# A minibinder against a DUF6314 domain-containing protein

Let's begin with a glutamate that keeps unusually oily company. It lies near a phenylalanine and a leucine on the strands of our target, a DUF6314 domain-containing protein from Pseudomonadota. Facing it is an 84-residue minibinder.

Here is the target: MRDLRGFLEGAWRLRRRLEDRRGGRCGRFDGAAVFAPAGGELVYRERGVLRLGRYQGRAGRVYRYRFPAPGRADVAFEDGAAFHALDLGDGRCVVEHRCRDDIYRGRFHVAGPDAWQVVWLVAGPRKDQILTAGYQRVA

And here is the starting binder: DFDYDEDEVVEAVKALLLYNNDSFDFDKYEFTKLSGSDIPAELTVEDDDEEYTFVIYRKDGELYLARKNGGDKYTPIGPLELRR

Predicted starting complex, target first:
Amino acid sequence: MRDLRGFLEGAWRLRRRLEDRRGGRCGRFDGAAVFAPAGGELVYRERGVLRLGRYQGRAGRVYRYRFPAPGRADVAFEDGAAFHALDLGDGRCVVEHRCRDDIYRGRFHVAGPDAWQVVWLVAGPRKDQILTAGYQRVA
Amino acid sequence: DFDYDEDEVVEAVKALLLYNNDSFDFDKYEFTKLSGSDIPAELTVEDDDEEYTFVIYRKDGELYLARKNGGDKYTPIGPLELRR
């Protein structure tokens, strides 16, 4: 992919499955994600409904995307702390982020011009989670 | 007053923590209802031999979850929706 910023910019329908394998629970998040321009960057905002067990409620998060090269991004949390790099030049990427004793490993895949997905594996002394997200461009 | 079922609150907190990648898996907790406060409830959990305290607070008529960092400092987590 030669223009990752152009690919991401705009609105996406987001569906995420959340599997907590340590607790034996499975949840879903259904909503939208928007990559909105902010200078040379994109601000990612997701918003939707989280369902886990009997719980149902609003949820959302914010990331910041910087683009040091056409096929690459540096992703940060809302407060600017580094999260991970992303290189989708070949439409696939594996990333890692370490937080204390936990390891977050993400597998990204561009499935087509209007679709991409990511699977996160979260492993640690008391964590064993799989988070599967599908993004579909809003027409 | 904070008039919610303890089990419902604990389930909601676990859901928000899982969503926000703050994946505390806790078996033991202390849940305390407080009166006359902008922070009408606290939840203290033990995770990996450490104690963490979460607060439920009101803002503009809605409930929110935050992590208590000591003193009067808090890290917001997000809105907390309970049936009532």
């Amino acid at each position: 992919m030669r223009d990752l910023r152009g690919f991401l910019e705009g609105a996406w329908r987001l569906r995420r499955r959340l599997e907590d394998r340590r607790g034996g629970r499975c949840g879903r998040f259904d909503g939208a994600a928007v990559f909105a321009p902010a200078g040379g960057e994109l601000v990612y905002r997701e918003r939707g409904v989280l369902r886990l067990g009997r719980y149902q409620g609003r949820a959302g998060r914010v990331y910041r995307y910087r683009f040091p090269a056409p096929g690459r991004a540096d992703v940060a949390f809302e407060d600017g702390a580094a999260f991970h790099a992303l290189d989708l030049g070949d439409g696939r990427c594996v990333v890692e982020h370490r937080c204390r004793d936990d390891i977050y490993r993400g597998r990204f895949h561009v499935a087509g011009p209007d679709a991409w997905q990511v699977v996160w594996l979260v492993a640690g002394p008391r964590k064993d989670q799989i988070l599967t997200a599908g993004y579909q461009r809003v027409a | 007053d904070f008039d919610y079922d303890e089990d419902e609150v604990v389930e909601a907190v676990k859901a928000l923590l899982l969503y926000n990648n703050d994946s505390f898996d806790f078996d033991k907790y202390e849940f305390t209802k407080l009166s006359g406060s902008d922070i009408p409830a606290e939840l203290t959990v033990e995770d990996d031999d450490e104690e963490y305290t979460f607060v439920i607070y009101r803002k503009d008529g809605e409930l929110y979850l935050a992590r208590k960092n000591g003193g009067d400092k808090y890290t917001p987590i997000g809105p907390l929706e309970l049936r009532r």

Every structure and every change in binding here comes from computation, not measurement.

That glutamate is target Glu46, and it hydrogen-bonds to Tyr19 on the binder's first helix. The same helix covers target Leu52 and Tyr55, while acidic binder residues reach target Arg58 and Arg126. Each mutant is built on the running best and compared with it, beginning with this design.

## Around target Tyr55 and Arg58

With E81D installed, the binder is predicted to be about equivalent. The shorter acid in this binder loop keeps the salt bridge to target Arg58, though its backbone hydrogen bond to target Tyr55 goes. Either length seems acceptable, and we stay with Glu81.

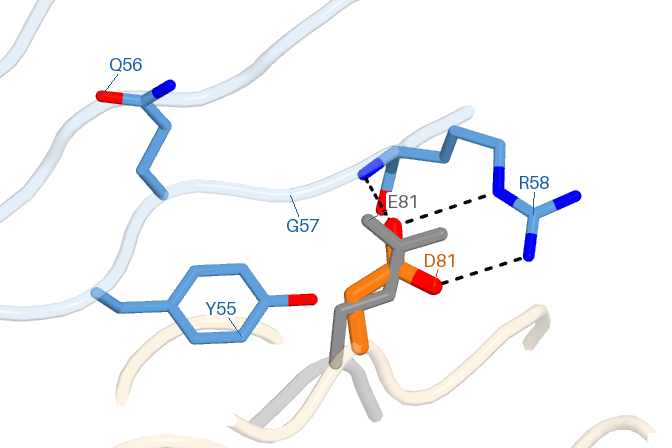
E81D beside target Tyr55, Gly57 and Arg58, with the old side chain gray, the new one orange and target residues blue. Only one of the repeated predictions is pictured each time, with dashes for its possible hydrogen bonds; a bond that most other predictions lack is treated as absent in the text.

Our calculations indicate that A15T, in the first helix, disfavors complex formation. Threonine rests against target Leu52 and Tyr55 just as alanine does, so perhaps a hydroxyl is unwelcome on this largely nonpolar surface.

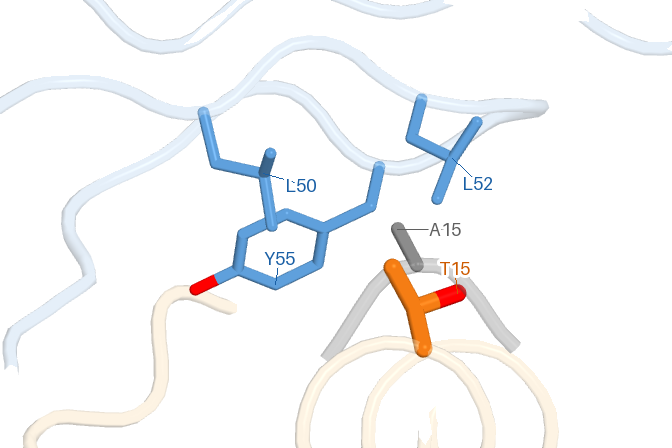
A15T with target Leu50, Leu52 and Tyr55.

Mutant E62Y has lower predicted affinity than the running best. Glutamate on the binder's fourth strand forms a salt bridge with target Arg58, whereas tyrosine only grazes it. Losing the negative charge is a plausible cause.

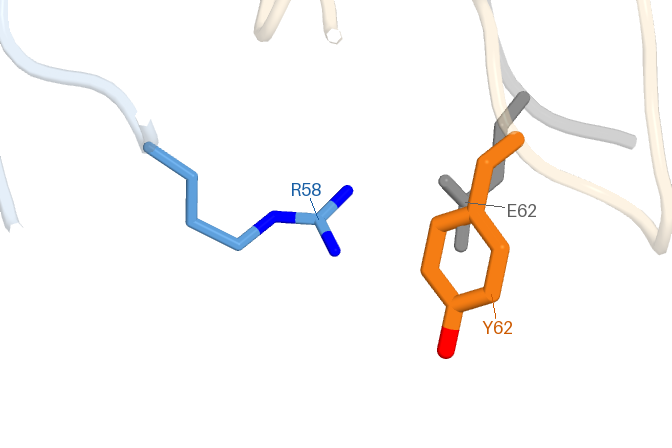
E62Y with target Arg58.

As for P79D, modelled binding suffers. Proline on the binder's fifth strand hardly reaches the target, while aspartate hydrogen-bonds to target Tyr55 and Arg58 and pairs with the arginine's charge. But binder Glu81 loses its hold on target Tyr55 and Gly57, so the new acid may be competing with its neighbor.

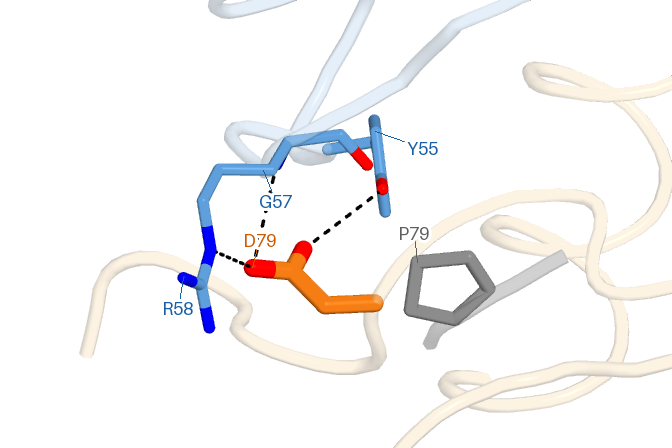
P79D with target Tyr55, Gly57 and Arg58.

In the A15S mutant, predicted recognition is far poorer than in the running best. This helix position still lies against target Leu52 and Tyr55. Again we can suspect the hydroxyl, though the contacts don't explain why serine fares worse than the larger threonine.

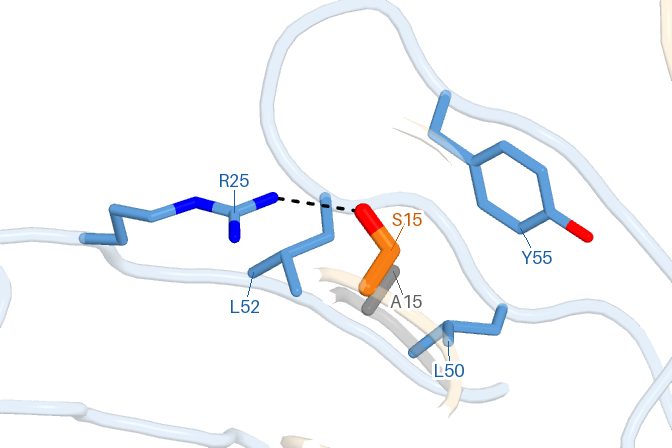
A15S with target Arg25, Leu50, Leu52 and Tyr55.

## The first helix and the flanking loops

With Y19W and D25E installed, we expect an inferior binder. On the helix, tryptophan keeps tyrosine's packing against target Phe29, Leu50 and Ala59 through Arg61, but drops the hydrogen bond to Glu46. In a binder loop, Glu25 gains a salt bridge to target Arg22, while binder Asp47 loses its bridge to target Arg126. The missing hydroxyl may matter, but we can't separate the mutations.

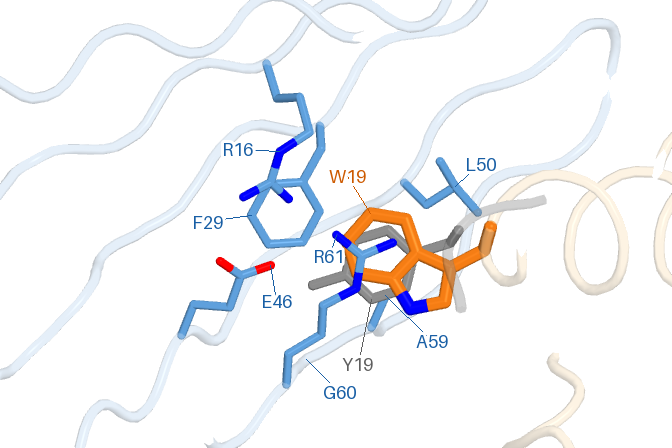
Y19W with target Phe29, Glu46, Leu50 and Arg61.

The calculations say that K14T favors complex formation, so it becomes the running best. Lysine on the first helix merely brushes target Arg25; threonine settles against it, and binder Glu11 gains contact with target Gly53. Removing a positive charge beside an arginine probably relieves repulsion.

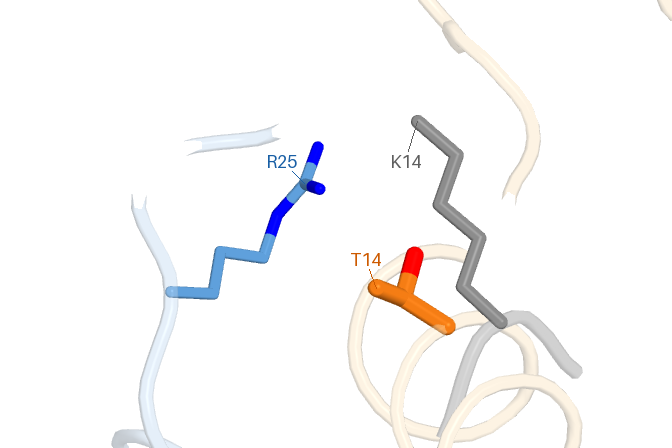
K14T with target Arg25.

For Y19I, computed affinity is far lower than for the running best. Isoleucine still touches target Phe29 and Leu50, but gives up the bond to Glu46 and the packing along Ala59 through Arg61. A short, branched hydrocarbon apparently cannot replace a long ring with a polar tip.

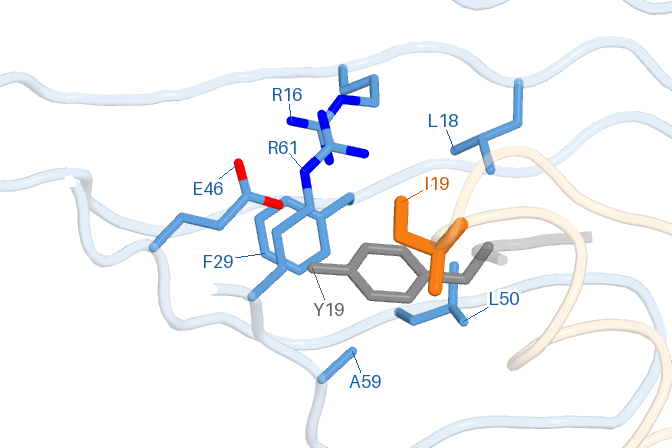
Y19I with target Arg16, Phe29, Glu46 and Leu50.

When it comes to L80P, predicted binding suffers badly. Leucine in this binder loop only skims target Tyr55, and proline makes no lasting contact. Next door, however, binder Glu81 loses its backbone hydrogen bond to target Tyr55 and its contact with Gly57. Proline's rigid backbone may distort the loop.

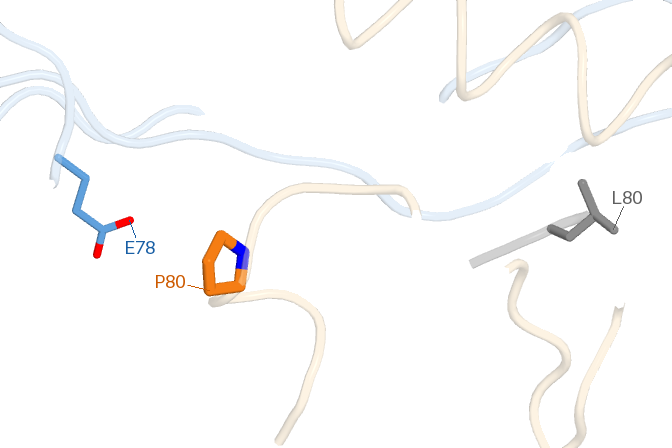
L80P with target Glu78, the old binder laid onto the new pose.

In the mutant with Y19M and E62K, modelled recognition is much poorer. Methionine preserves much of tyrosine's packing but not the bond to target Glu46. Lysine on the fourth strand reverses the charge and loses the salt bridge to target Arg58. Either loss could contribute.

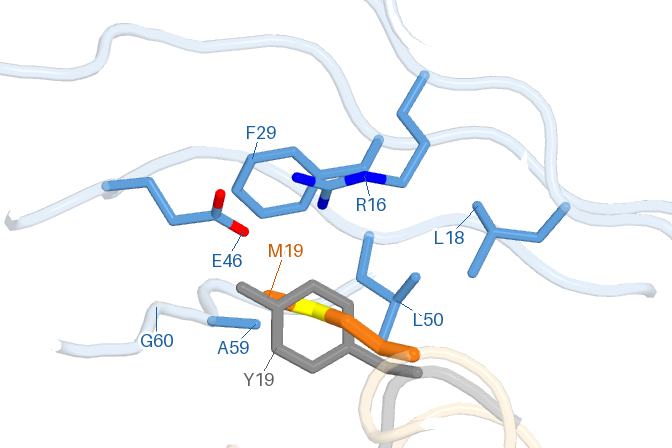
Y19M with target Leu18, Phe29, Glu46 and Leu50.

Install A12R and E62A, and the prediction is a far inferior binder. Alanine on the helix sits against target Tyr55; arginine trades that for a hydrogen bond to the backbone of target Arg58. Binder Ala62, meanwhile, cannot pair with that arginine. Both mutations make the binder less negative, which may suit this basic surface poorly.

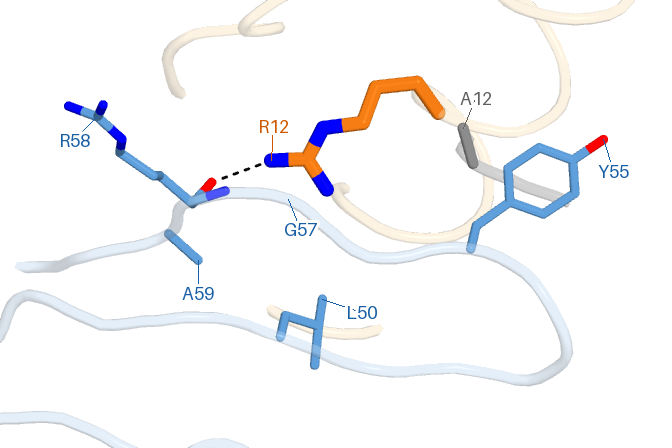
A12R with target Tyr55, Gly57 and Arg58.

## Toward target Arg22 and Gln129

Our calculations indicate that N21S with E62Q disfavors the complex. Asparagine in the loop after the helix contacts target Tyr104 and Lys127, whereas serine hydrogen-bonds to Gln129. Neutral binder Gln62 lets go of target Arg58. The whole binder also shifts, and its Tyr19 loses a backbone bond to target Arg61, so blame is hard to assign.

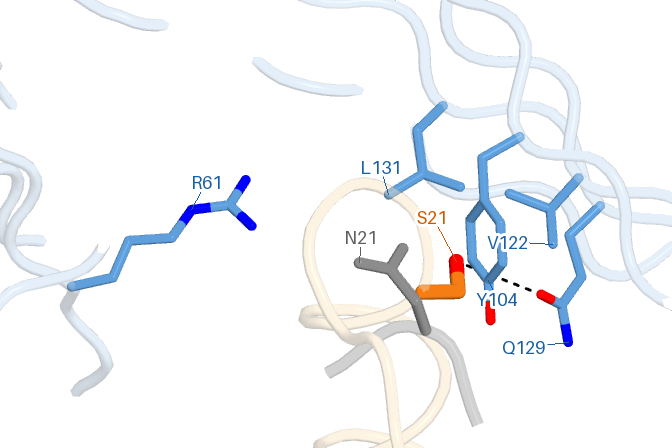
N21S with target Arg61, Tyr104 and Gln129.

The mutant carrying D25E and Y52F has predicted affinity similar to the running best. The longer loop acid reaches target Arg22 for a salt bridge, and phenylalanine on the binder's third strand leans on target Arg126, which tyrosine scarcely meets. The added contacts bring no clear benefit, and neither mutation is kept.

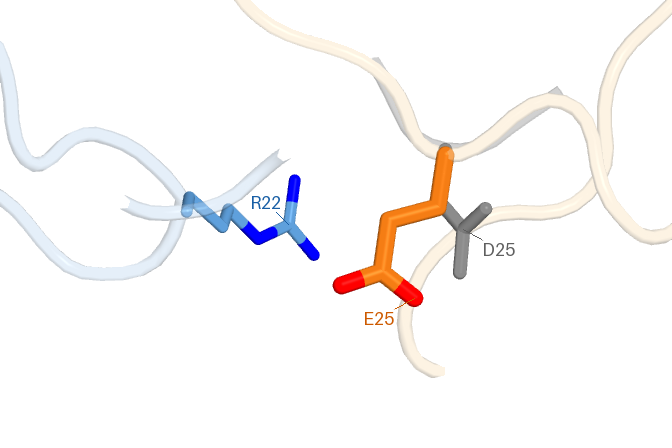
D25E with target Arg22.

Turning to L18Y, computed binding suffers greatly. Tyrosine retains this helix position's contacts with target Leu18, Asp20 and Gln129, and adds hydrogen bonds to the target backbone at Glu19 and Asp20. Yet binder Glu11, Thr14 and Ala15 lose their packing against target Gly53, Arg25 and Leu50, respectively. The larger ring may unseat the helix.

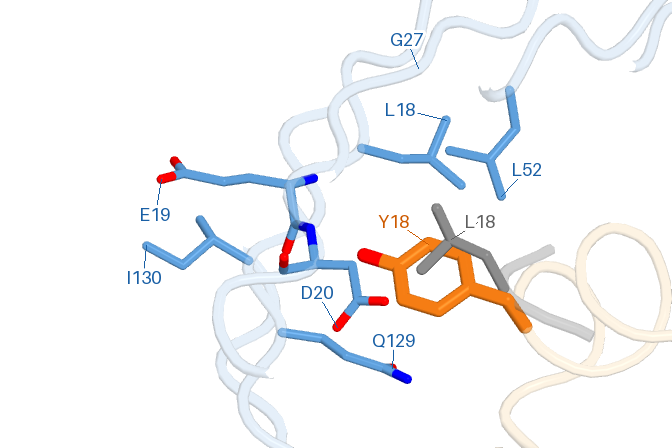
L18Y with target Leu18, Glu19, Asp20 and Gln129.

In the mutant with T14K and N21G, predicted recognition is poorer. Lysine puts a positive charge back near target Arg25, where threonine packs. Glycine makes backbone hydrogen bonds to target Tyr104 and Lys127, but has no side chain to rest on Tyr104. This fits our repulsion idea, although glycine may share responsibility.

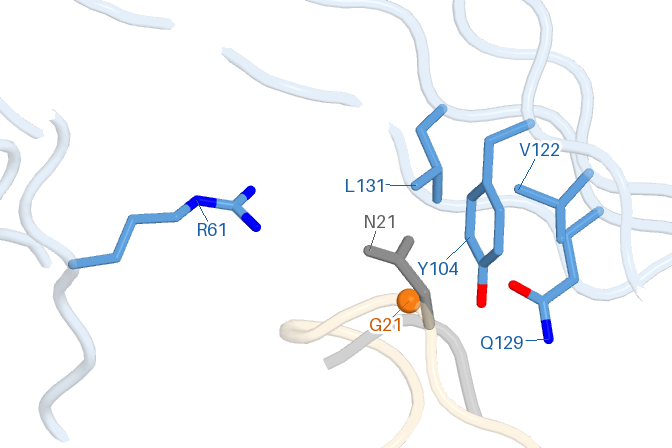
N21G with target Tyr104, Val122 and Gln129.

With L18S and L80Q installed, we expect a far inferior binder. Polar side chains replace the helix leucine that covers target Leu18 and the loop leucine near target Tyr55. Lost hydrophobic packing is a reasonable guess, but this mutant can't be placed reliably on the target, so its contacts are unknown.

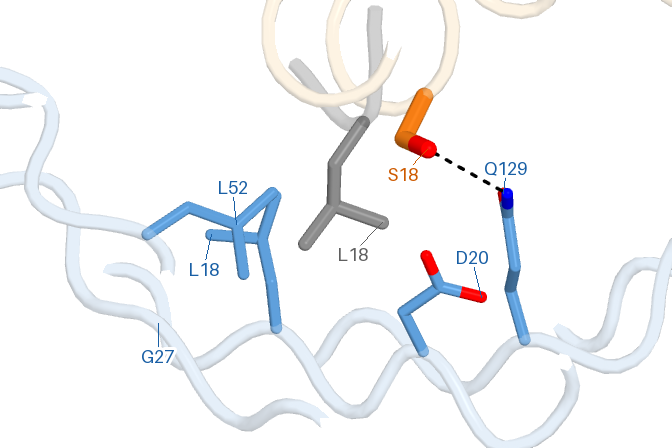
L18S with target Leu18, Asp20, Leu52 and Gln129.

## The target's Arg54 loop and neighboring strands

By our calculations, E11D with A15G favors complex formation, and this helix pair joins Thr14 in the running best. Glutamate forms a salt bridge with target Arg54; aspartate pairs with target Arg25 instead, keeping the bond to Arg54's backbone. Glycine gives up most of alanine's contact with target Leu50, Leu52 and Tyr55. Binder Asp5 and Glu8 now engage target Arg54, although binder Glu62 loses its bridge to target Arg58. Smaller residues may let the helix settle differently, but neither mutation earns the credit alone.

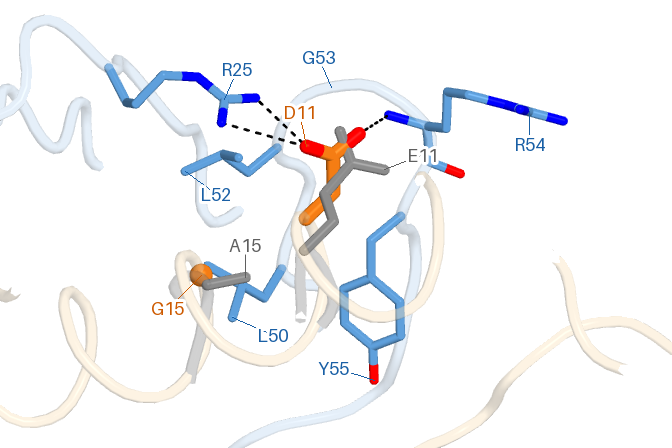
E11D and A15G with target Arg25, Leu52, Arg54 and Tyr55.

For Y19Q with Y52E, predicted affinity is far lower than for the running best. Glutamine hydrogen-bonds to target Arg16 and touches Phe29, but loses Glu46 and most of the ring's packing. Glutamate on the third strand loses tyrosine's faint contact with target Arg126. Polarity alone seems a poor substitute for binder Tyr19, though the effects aren't isolated.

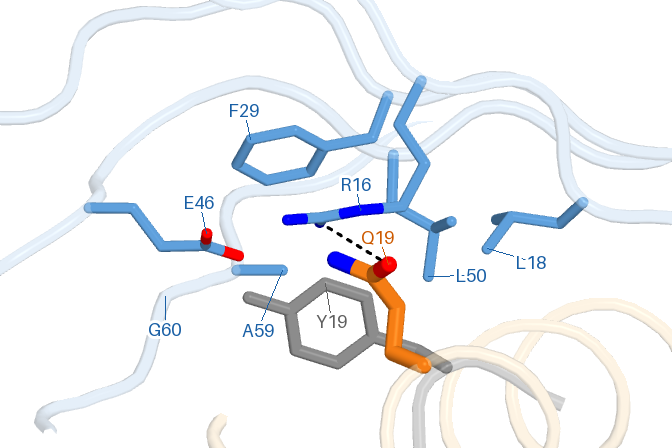
Y19Q with target Arg16, Phe29, Glu46 and Leu50.

As for R83L, modelled binding suffers. Arginine in the binder's tail hydrogen-bonds to the backbone of target Arg54; leucine lies instead against target Val49, Gln56 and Gly57. Binder Glu81 loosens its hold on target Gly57 and Arg58, and binder Glu8 leaves target Tyr55. The new packing may cost more than it returns.

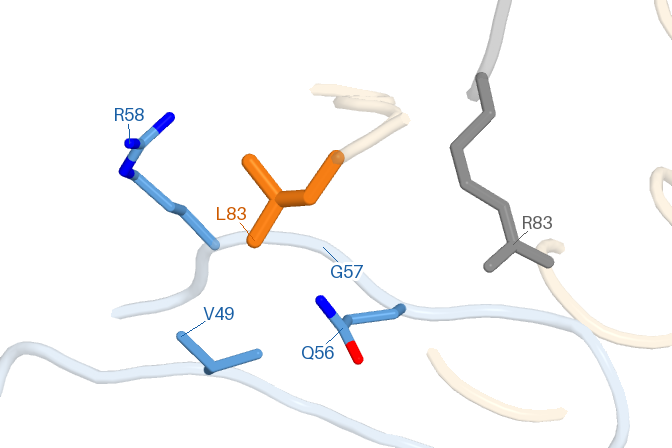
R83L with target Val49, Gln56, Gly57 and Arg58, the old binder laid onto the new pose.

## The whole interface

Our best design therefore carries E11D, K14T and A15G. It is predicted to bind far better than the start, with a confidently modelled interface.

Here is its sequence: DFDYDEDEVVDAVTGLLLYNNDSFDFDKYEFTKLSGSDIPAELTVEDDDEEYTFVIYRKDGELYLARKNGGDKYTPIGPLELRR

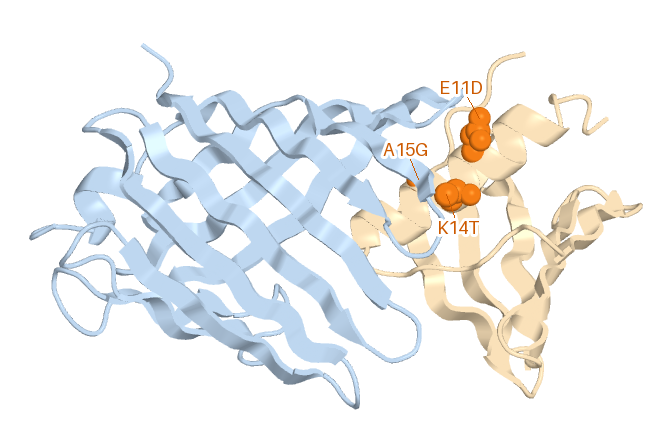
The final complex, with the target pale blue, the binder pale orange and side chains that differ from the start as orange spheres.

So what does this target want? The predictions favor a helix anchored by binder Tyr19, whose ring covers target Phe29 and Leu50 while its hydroxyl reaches Glu46, with binder Leu18 beside it. Along that helix, they favor uncharged Thr14 next to target Arg25, small Ala12 against target Tyr55, and Asp11 together with Gly15. Near target Arg58, they favor an acid at binder position 81. They also lean toward keeping binder Glu62, even though its salt bridge is absent from the best design.

On the binder, the predictions argue against lysine at position 14, a hydroxyl at 15, a bulky ring at 18, and changes to Pro79, Leu80 or Arg83 that disturb Glu81. And when a mutation adds contacts, look at what its neighbors give up, because here a new hydrogen bond or salt bridge often comes with no gain in predicted binding.